# Mutations in a minibinder against an acyl carrier protein

The binder covered a partly helical face of an acyl carrier protein from unclassified Gammaproteobacteria, where exposed hydrophobic side chains lay among acidic and polar ones, along with the adjoining loops. It was a 91-residue helical minibinder that met this surface with its first two helices. All structures were computed, as was every verdict on whether a mutation strengthened, weakened or maintained binding; nothing was measured.

Target sequence (possibly one domain of the protein): MEAKLFERVKKLLAERFAIDPARIHLQTHIQKELNFDSMDALDLLLAVNEEFSIRVPEQALENINTVSDIVDAIASGTARGVHF

Starting binder sequence: SLYEEVREILDYYEQILPLLLEIVKRKADPGEIERVAREKFEDLVRAARRFIEVFLAANGIPEPGEEIEELVEEYIREFERMLEEFLEENN

A model of the two together, with the target as the first chain:
């Protein structure tokens, strides 16, 4: 499950944000290593909500540091959004 | 009910919209605020509509009924009012 989520997140980052997939690992820092600013973070939140059909809490914008934080937010957010 | 679930989805995006507009105000070049705000607003509306579409499909409803469609449009009109208020304050 986590490996499948990571691969989907990696694809989303690569395709929507034009990031070289080779730079994307679970420990990759979004802000420090991928140079996301607050506008990028907003775009990411909207893209994640759309791709995974979840409602990421807005306070997550301040608490997401690494790719693994995104994966964790998705796993956690499925309890609050569209579910099967 | 599905109606209440759609309302909760719309409430979520209603809470995101002020944050979106605040980020635009802070990050966009002053001469570009209106253009960027409208662009990000459209992104938000598209995301909300897509979320609702996926939610309804997952519940076996490929198209919203009149009641849900009216709810969505009521919220979108409110979102538009919030955007226009922002633009008036930051022209």
């Amino acid at each position: 499950m986590e490996a499948k989520l990571f691969e989907r997140v990696k694809k989303l980052l690569a395709e929507r944000f034009a990031i070289d997939p080779a730079r994307i690992h679970l420990q990759t820092h979004i802000q420090k290593e991928l140079n996301f600013d607050s506008m990028d973070a907003l775009d990411l939140l909207l893209a994640v909500n759309e791709e995974f059909s979840i409602r990421v809490p807005e306070q997550a914008l301040e608490n997401i540091n690494t790719v693994s934080d995104i994966v964790d937010a998705i796993a956690s957010g499925t309890a609050r959004g569209v579910h099967f | 009910s599905l109606y209440e679930e759609v309302r909760e989805i719309l409430d979520y995006y209603e809470q995101i919209l002020p944050l979106l507009l605040e980020i635009v105000k802070r990050k966009a070049d002053p001469g570009e605020i209106e253009r960027v705000a409208r662009e990000k607003f459209e992104d938000l509306v598209r995301a909300a509509r897509r979320f609702i579409e996926v939610f309804l499909a997952a519940n076996g409803i490929p198209e919203p009924g009149e009641e849900i469609e009216e709810l969505v449009e009521e919220y979108i009109r409110e979102f538009e009012r919030m955007l226009e208020e922002f633009l008036e304050e930051n022209n």

At the outset, binder helix 1 ran from target R55 and N49 to S38, M39 and L42, with binder Y12 hydrogen bonded to the N49 residue and the V56 backbone of the target. On helix 2, binder K40 formed a salt bridge with target D43, and binder F51 lay against the target's S53–R55 loop. Each design was compared with the parent sequence, meaning the best design up to that point. All mutations were in the binder.

## Helix 1 and the edges of the site

Design 1 combined E8D, V54S and A58L, and ranked about level with the parent sequence, which was retained. Binder E8 had made a backbone hydrogen bond to target R55, whereas the shorter aspartate only grazed that residue. Position 54 lost its marginal contact with target S53, and position 58 had no lasting contact as either alanine or leucine. The hydrogen bond therefore appeared dispensable in this setting.

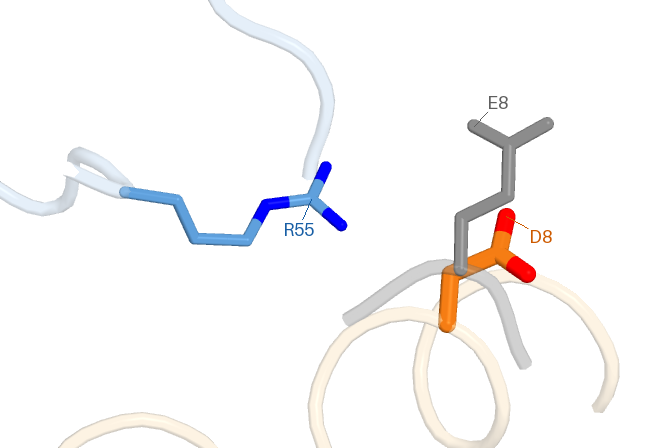
Binder mutation E8D near target R55, with the old side chain in gray, the new one in orange and target residues in blue. Dashes in these pictures mark polar contacts in a single prediction; the discussion ignores those that don't recur across predictions.

Design 2, carrying I16L alone, ranked higher and became the parent sequence. The isoleucine had rested against target E58, while the leucine settled against target L45. Pairing with another leucine plausibly buried hydrophobic surface better than lying beside a glutamate. The gain came despite binder Y12 losing its packing against target N49.

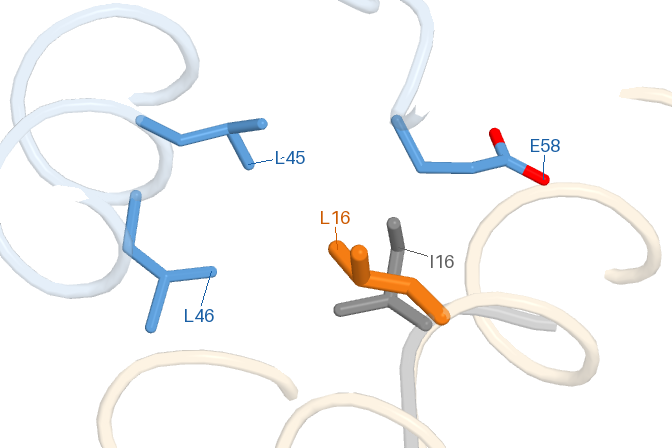
Binder mutation I16L, with target L45, L46 and E58.

With I23M, design 3 ranked far lower and was discarded. Binder I23 had fitted against target S38, M39 and L42, but the methionine variant could not be placed reliably on the target. Both side chains are hydrophobic, so the result suggested a requirement for shape: a compact, branched residue may suit this spot better than a long, flexible one.

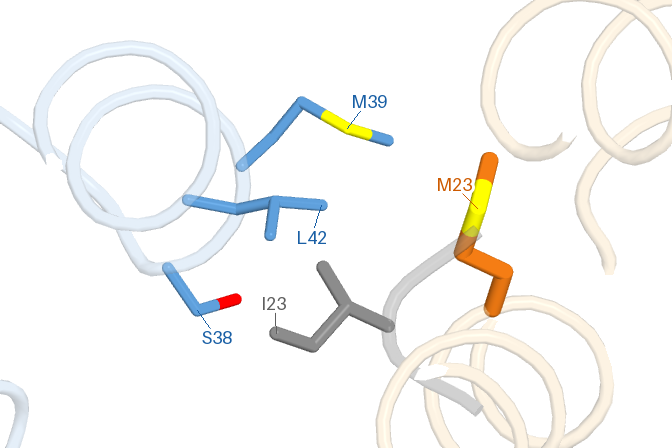
Binder mutation I23M with target S38, M39 and L42, the variant overlaid on the earlier design's pose.

## Helix 2 and the target's loops

A58Y gave design 4 a higher rank and was carried forward. In the parent sequence, binder A58 was by now in contact with F84, the target's C-terminal residue. The tyrosine kept that contact, and binder F51 also came to touch F84. A larger, aromatic side chain may have helped gather the target's tail against helix 2.

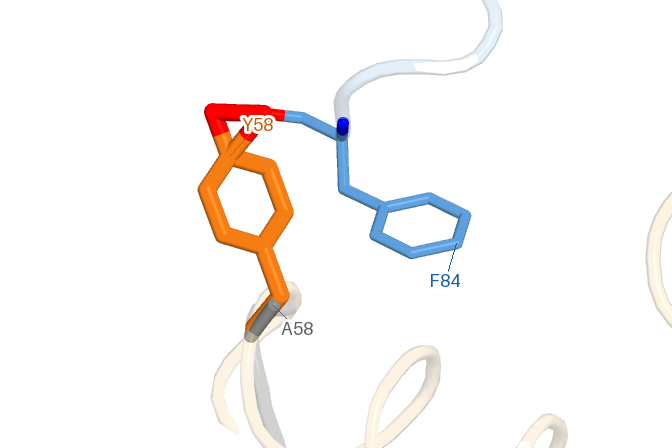
Binder mutation A58Y beside target F84, with the old binder overlaid on the new pose.

Design 5 introduced F51Y and ranked lower, leaving the parent sequence unchanged. The phenylalanine had contacted target S53, I54, R55 and F84. The tyrosine stayed against the S53–R55 loop but lost F84 and gained no hydrogen bond. In these surroundings, the added hydroxyl seemed to bring a polar group into the interface without finding it a partner.

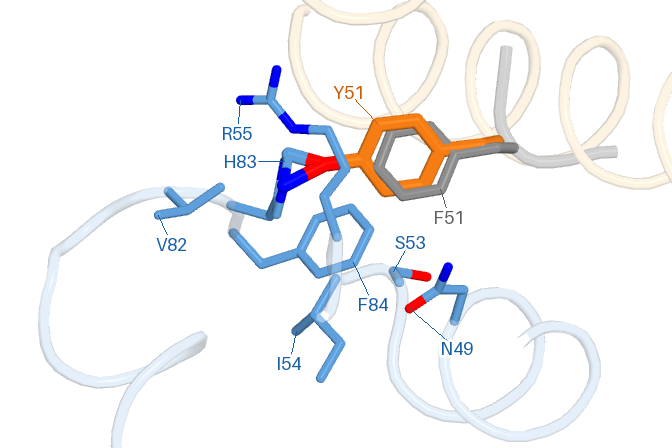
Binder mutation F51Y, with target residues including S53, I54, R55 and F84.

Q15G and F51L together ranked higher, making design 6 the parent sequence. Position 15 only brushed target E58, before and after. Leucine at position 51 kept target S53 and R55 but exchanged I54 and F84 for V82. An aromatic ring was evidently not essential there, although the gain could not be assigned to either mutation separately.

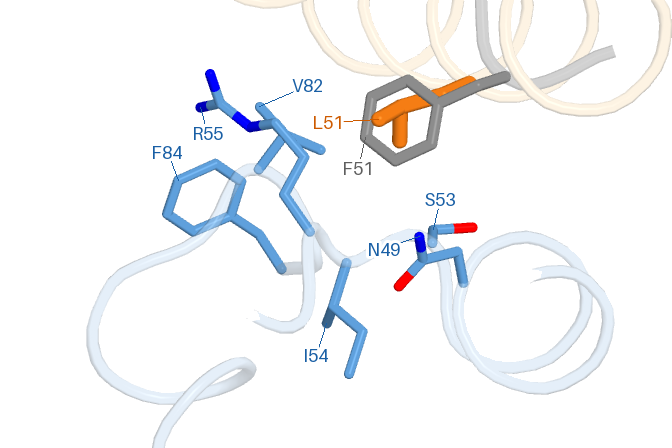
Binder mutation F51L, with target residues including S53, R55, V82 and F84.

Design 7 paired L51Y with Y58A; it ranked lower and was set aside. Tyrosine 51 gave up the leucine's contact with target V82 and lay along S53, I54 and R55, again without a hydrogen bond. Alanine 58 failed to hold the contact with target F84. Either change could have contributed, since each moved against an earlier result.

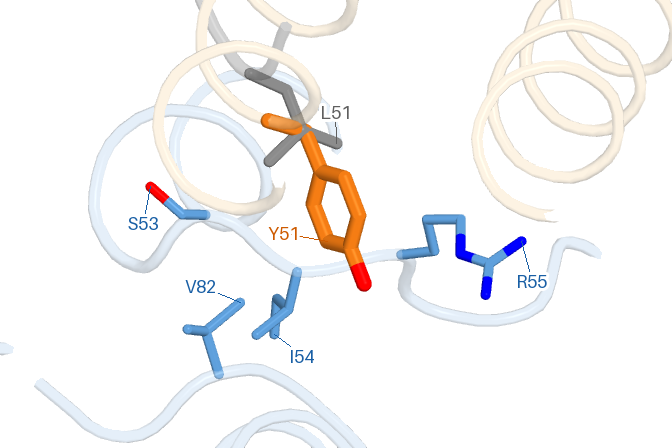
Binder mutation L51Y, with target S53, I54, R55 and V82.

The combination of K27D, L51Y and V54A in design 8 ranked higher, and all three were kept. This time tyrosine 51 hydrogen bonded to target R55 and contacted F84 as well as the S53–R55 loop. Position 54 shifted from target S53 to F84 on becoming alanine. Binder K27 had lain against target D37, whereas the aspartate only skimmed S38 and M39, and binder L16 picked up target E58.

Both earlier designs with tyrosine 51 had carried valine at position 54, about one helical turn away. The smaller alanine may have made room for the ring and the target's tail to settle together, though a contribution from K27D could not be excluded.

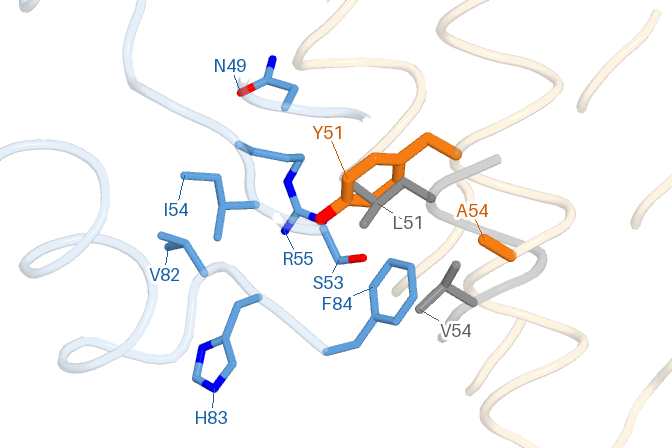
Binder mutations L51Y and V54A, with target residues including S53, I54, R55 and F84.

## The hydrophobic contacts and their periphery

Design 9, with L19I and F55I, ranked far lower and was not pursued. Binder L19 had lightly touched target E58 and L61, and the isoleucine pressed more closely on E58. At position 55, isoleucine lost the phenylalanine's contact with target F84. Binder L16 also parted from target L45 and E58, and binder Y51 lost its hydrogen bond to target R55.

New contacts from binder I23 to target L42, binder K40 to target D43, and binder R46 to target E50 (a salt bridge) did not compensate. The two β-branched replacements may have disturbed the fit of both helices, but their effects were not separated.

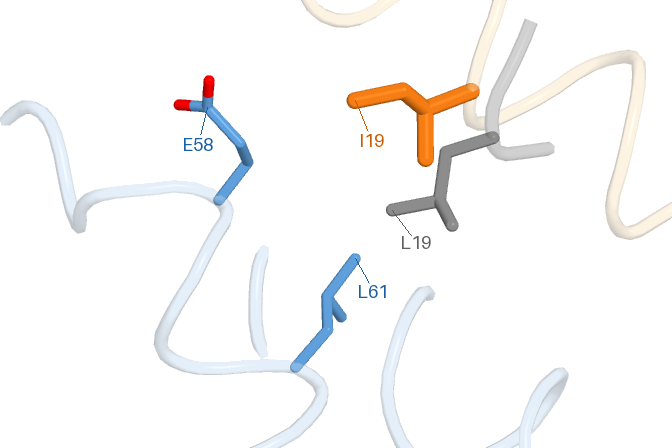
Binder mutation L19I, with target E58 and L61.

A higher rank followed A28V and R46G in design 10, which became the parent sequence. Position 28, in a binder loop, remained at the fringe of target M39, and position 46 had no persistent target contact as arginine or glycine. Contacts between binder L16 and target E58, and between binder V36 and target M39, disappeared. These changes did not explain the improvement.

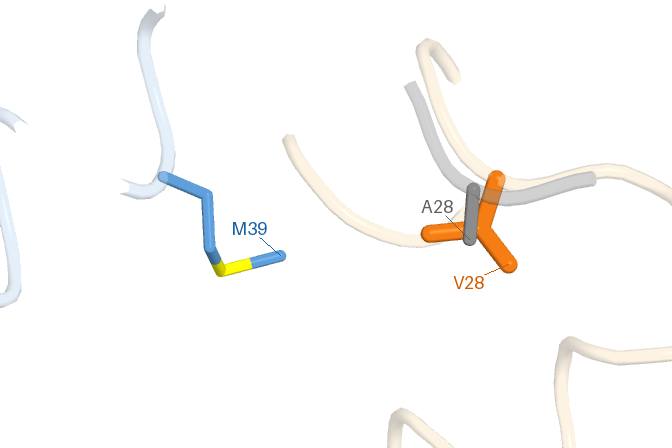
Binder mutation A28V near target M39.

I9S and L20D left design 11 ranked far lower, and neither was retained. Binder I9 had lain against target R55, and binder L20 against target L42; the variant yielded no trustworthy binding arrangement. Serine offers little nonpolar surface to an arginine's aliphatic stem, and aspartate would put a charge against a leucine on an already acidic face. Either could have accounted for the drop.

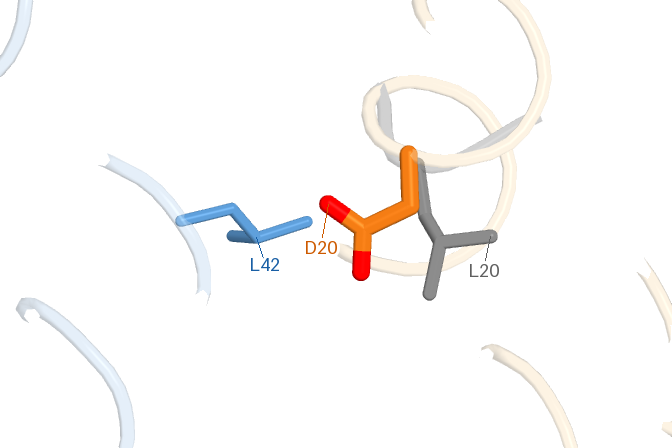
Binder mutation L20D with target L42, the variant overlaid on the earlier design's pose.

## The F84 contact and outlying positions

Design 12 carried G31E and Y58A and ranked about the same as the parent sequence, which stayed in place. Position 31 remained clear of the target. Alanine 58, like the tyrosine, touched target F84, suggesting that the ring mattered less once binder Y51, A54 and F55 surrounded that residue. Binder L16 regained target E58, and the close approach of binder D43 to the like-charged target D43 was relieved, with no evident net benefit.

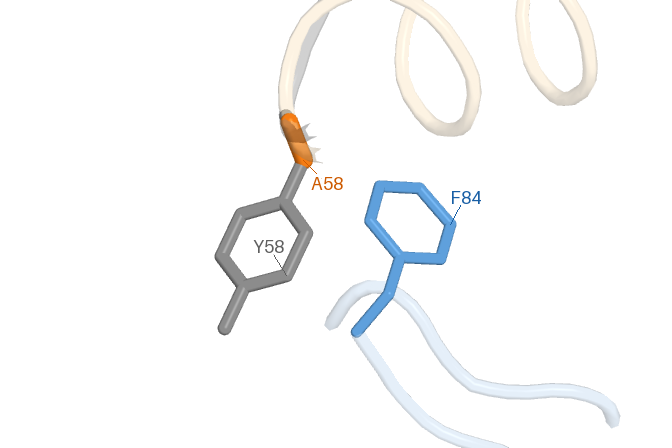
Binder mutation Y58A beside target F84.

Design 13 ranked far lower with R50M and A54V, so both were dropped. Binder R50 had packed against target E50 and formed a salt bridge with it, and the uncharged methionine did neither. Valine 54 still touched target F84, but binder Y51 lost its hydrogen bonds to target R55 and the I54 backbone, and binder L16 left target L45. This fitted the idea that valine 54 crowds tyrosine 51, although the missing salt bridge offered another explanation.

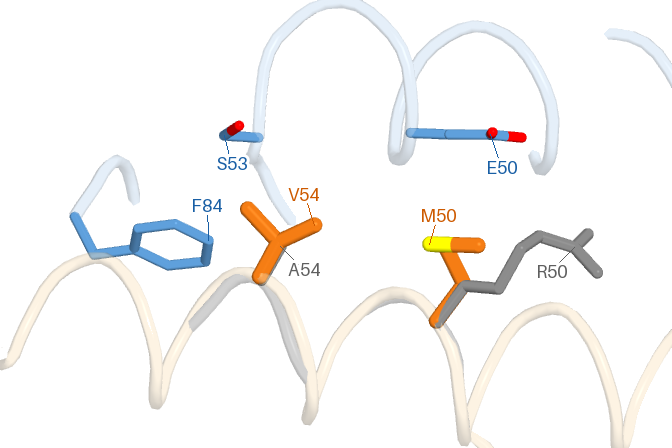
Binder mutations A54V and R50M, with target E50, S53 and F84.

E4D, I33L and Y58A produced no clear change in rank in design 14, and the parent sequence stood. Positions 4 and 33 made no sustained target contact in either form, and alanine 58 again maintained the contact with target F84. Binder L16 lost target L45 here too, so that loss alone was unlikely to explain the large drops in designs 9 and 13.

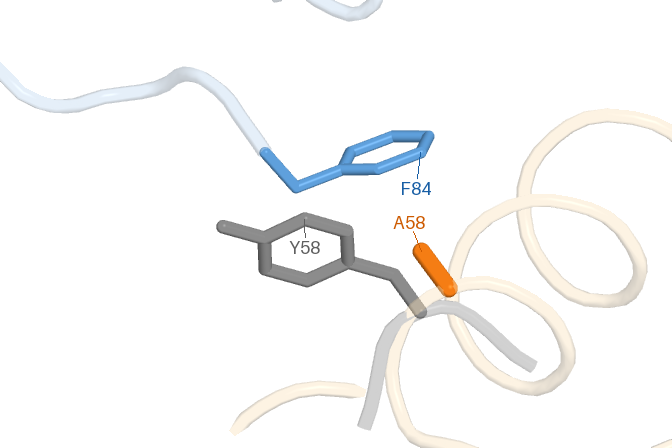
Binder mutation Y58A and target F84.

Design 15, comprising A57R, E89A and N91A, also ranked alongside the parent sequence without replacing it. None of these positions engaged the target before or after mutation, and binder L16 merely regained target E58. Even a more positive charge brought no evident advantage against this acidic protein when the changes lay outside the interface.

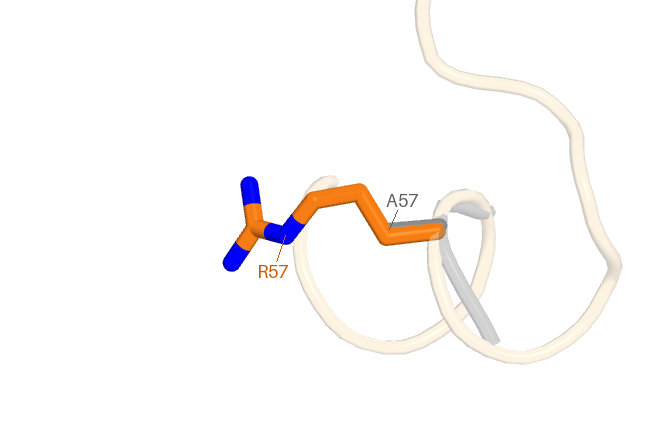
Binder mutation A57R, with no target residue near enough to be drawn.

With A47K, F55I and Y58W, design 16 ranked far lower and was rejected. Binder A47 had sat just within reach of target L46, while binder F55 and Y58 both contacted target F84. No dependable complex was predicted for the variant. Lysine may have been too long and charged for the space beside L46, or tryptophan too bulky beside F84. F55I had also been present in design 9, making it a suspect, but it was never tested alone.

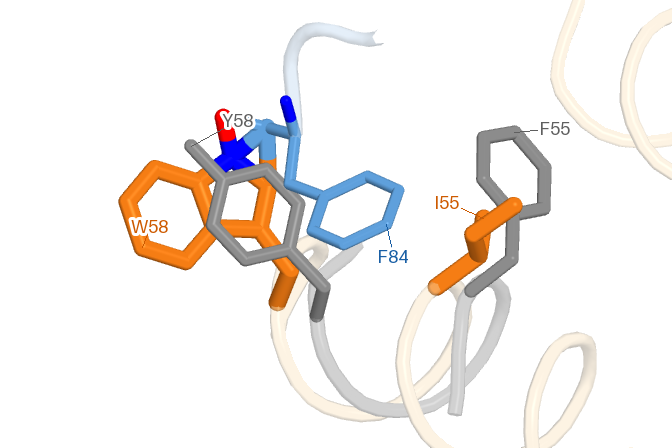
Binder mutations Y58W and F55I, with target F84.

## The interface as a whole

Design 10 was the best overall. It ranked far higher than the starting binder and had a confidently predicted interface. Its mutations relative to the start were Q15G, I16L, K27D, A28V, R46G, F51Y, V54A and A58Y.

Final binder sequence: SLYEEVREILDYYEGLLPLLLEIVKRDVDPGEIERVAREKFEDLVGAARRYIEAFLAYNGIPEPGEEIEELVEEYIREFERMLEEFLEENN

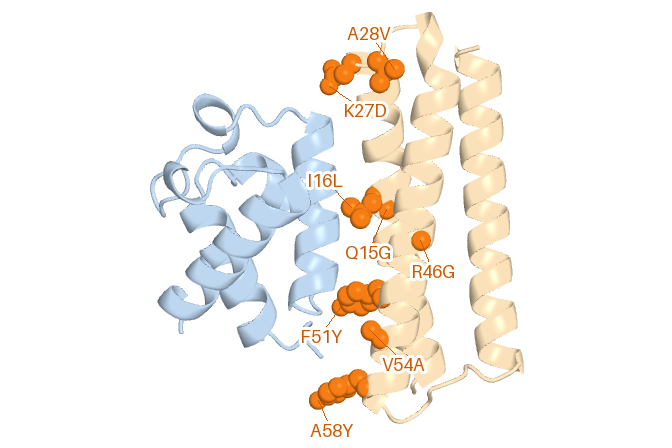
The final complex, with the target in pale blue, the binder in pale orange and side chains that differ from the start as orange spheres.

Along the target's helical face, the predictions favored compact hydrophobic side chains: binder L16 against target L45, L20 against target L42, and I23 against target S38 and M39. Polar contacts flanked these, with binder Y12 hydrogen bonded to target N49 and the V56 backbone, and binder R26 to target S38. Binder K40 and R50 supplied positive charges to target D43 and E50, respectively.

At the target's loops, the favored design placed binder I9 against R55 and used binder Y51 to hydrogen bond with R55 and the I54 backbone. That tyrosine was favored only in designs with alanine at position 54. Together with binder F55, these two residues gathered around target F84, and in that setting position 58 tolerated tyrosine or alanine.

The predictions argued against methionine at binder position 23 and against tyrosine 51 beside valine 54. With less certainty, because the mutations came in combinations, they also disfavored polar or charged residues at positions 9 and 20, isoleucine in place of F55, and removal of the positive charge at position 50.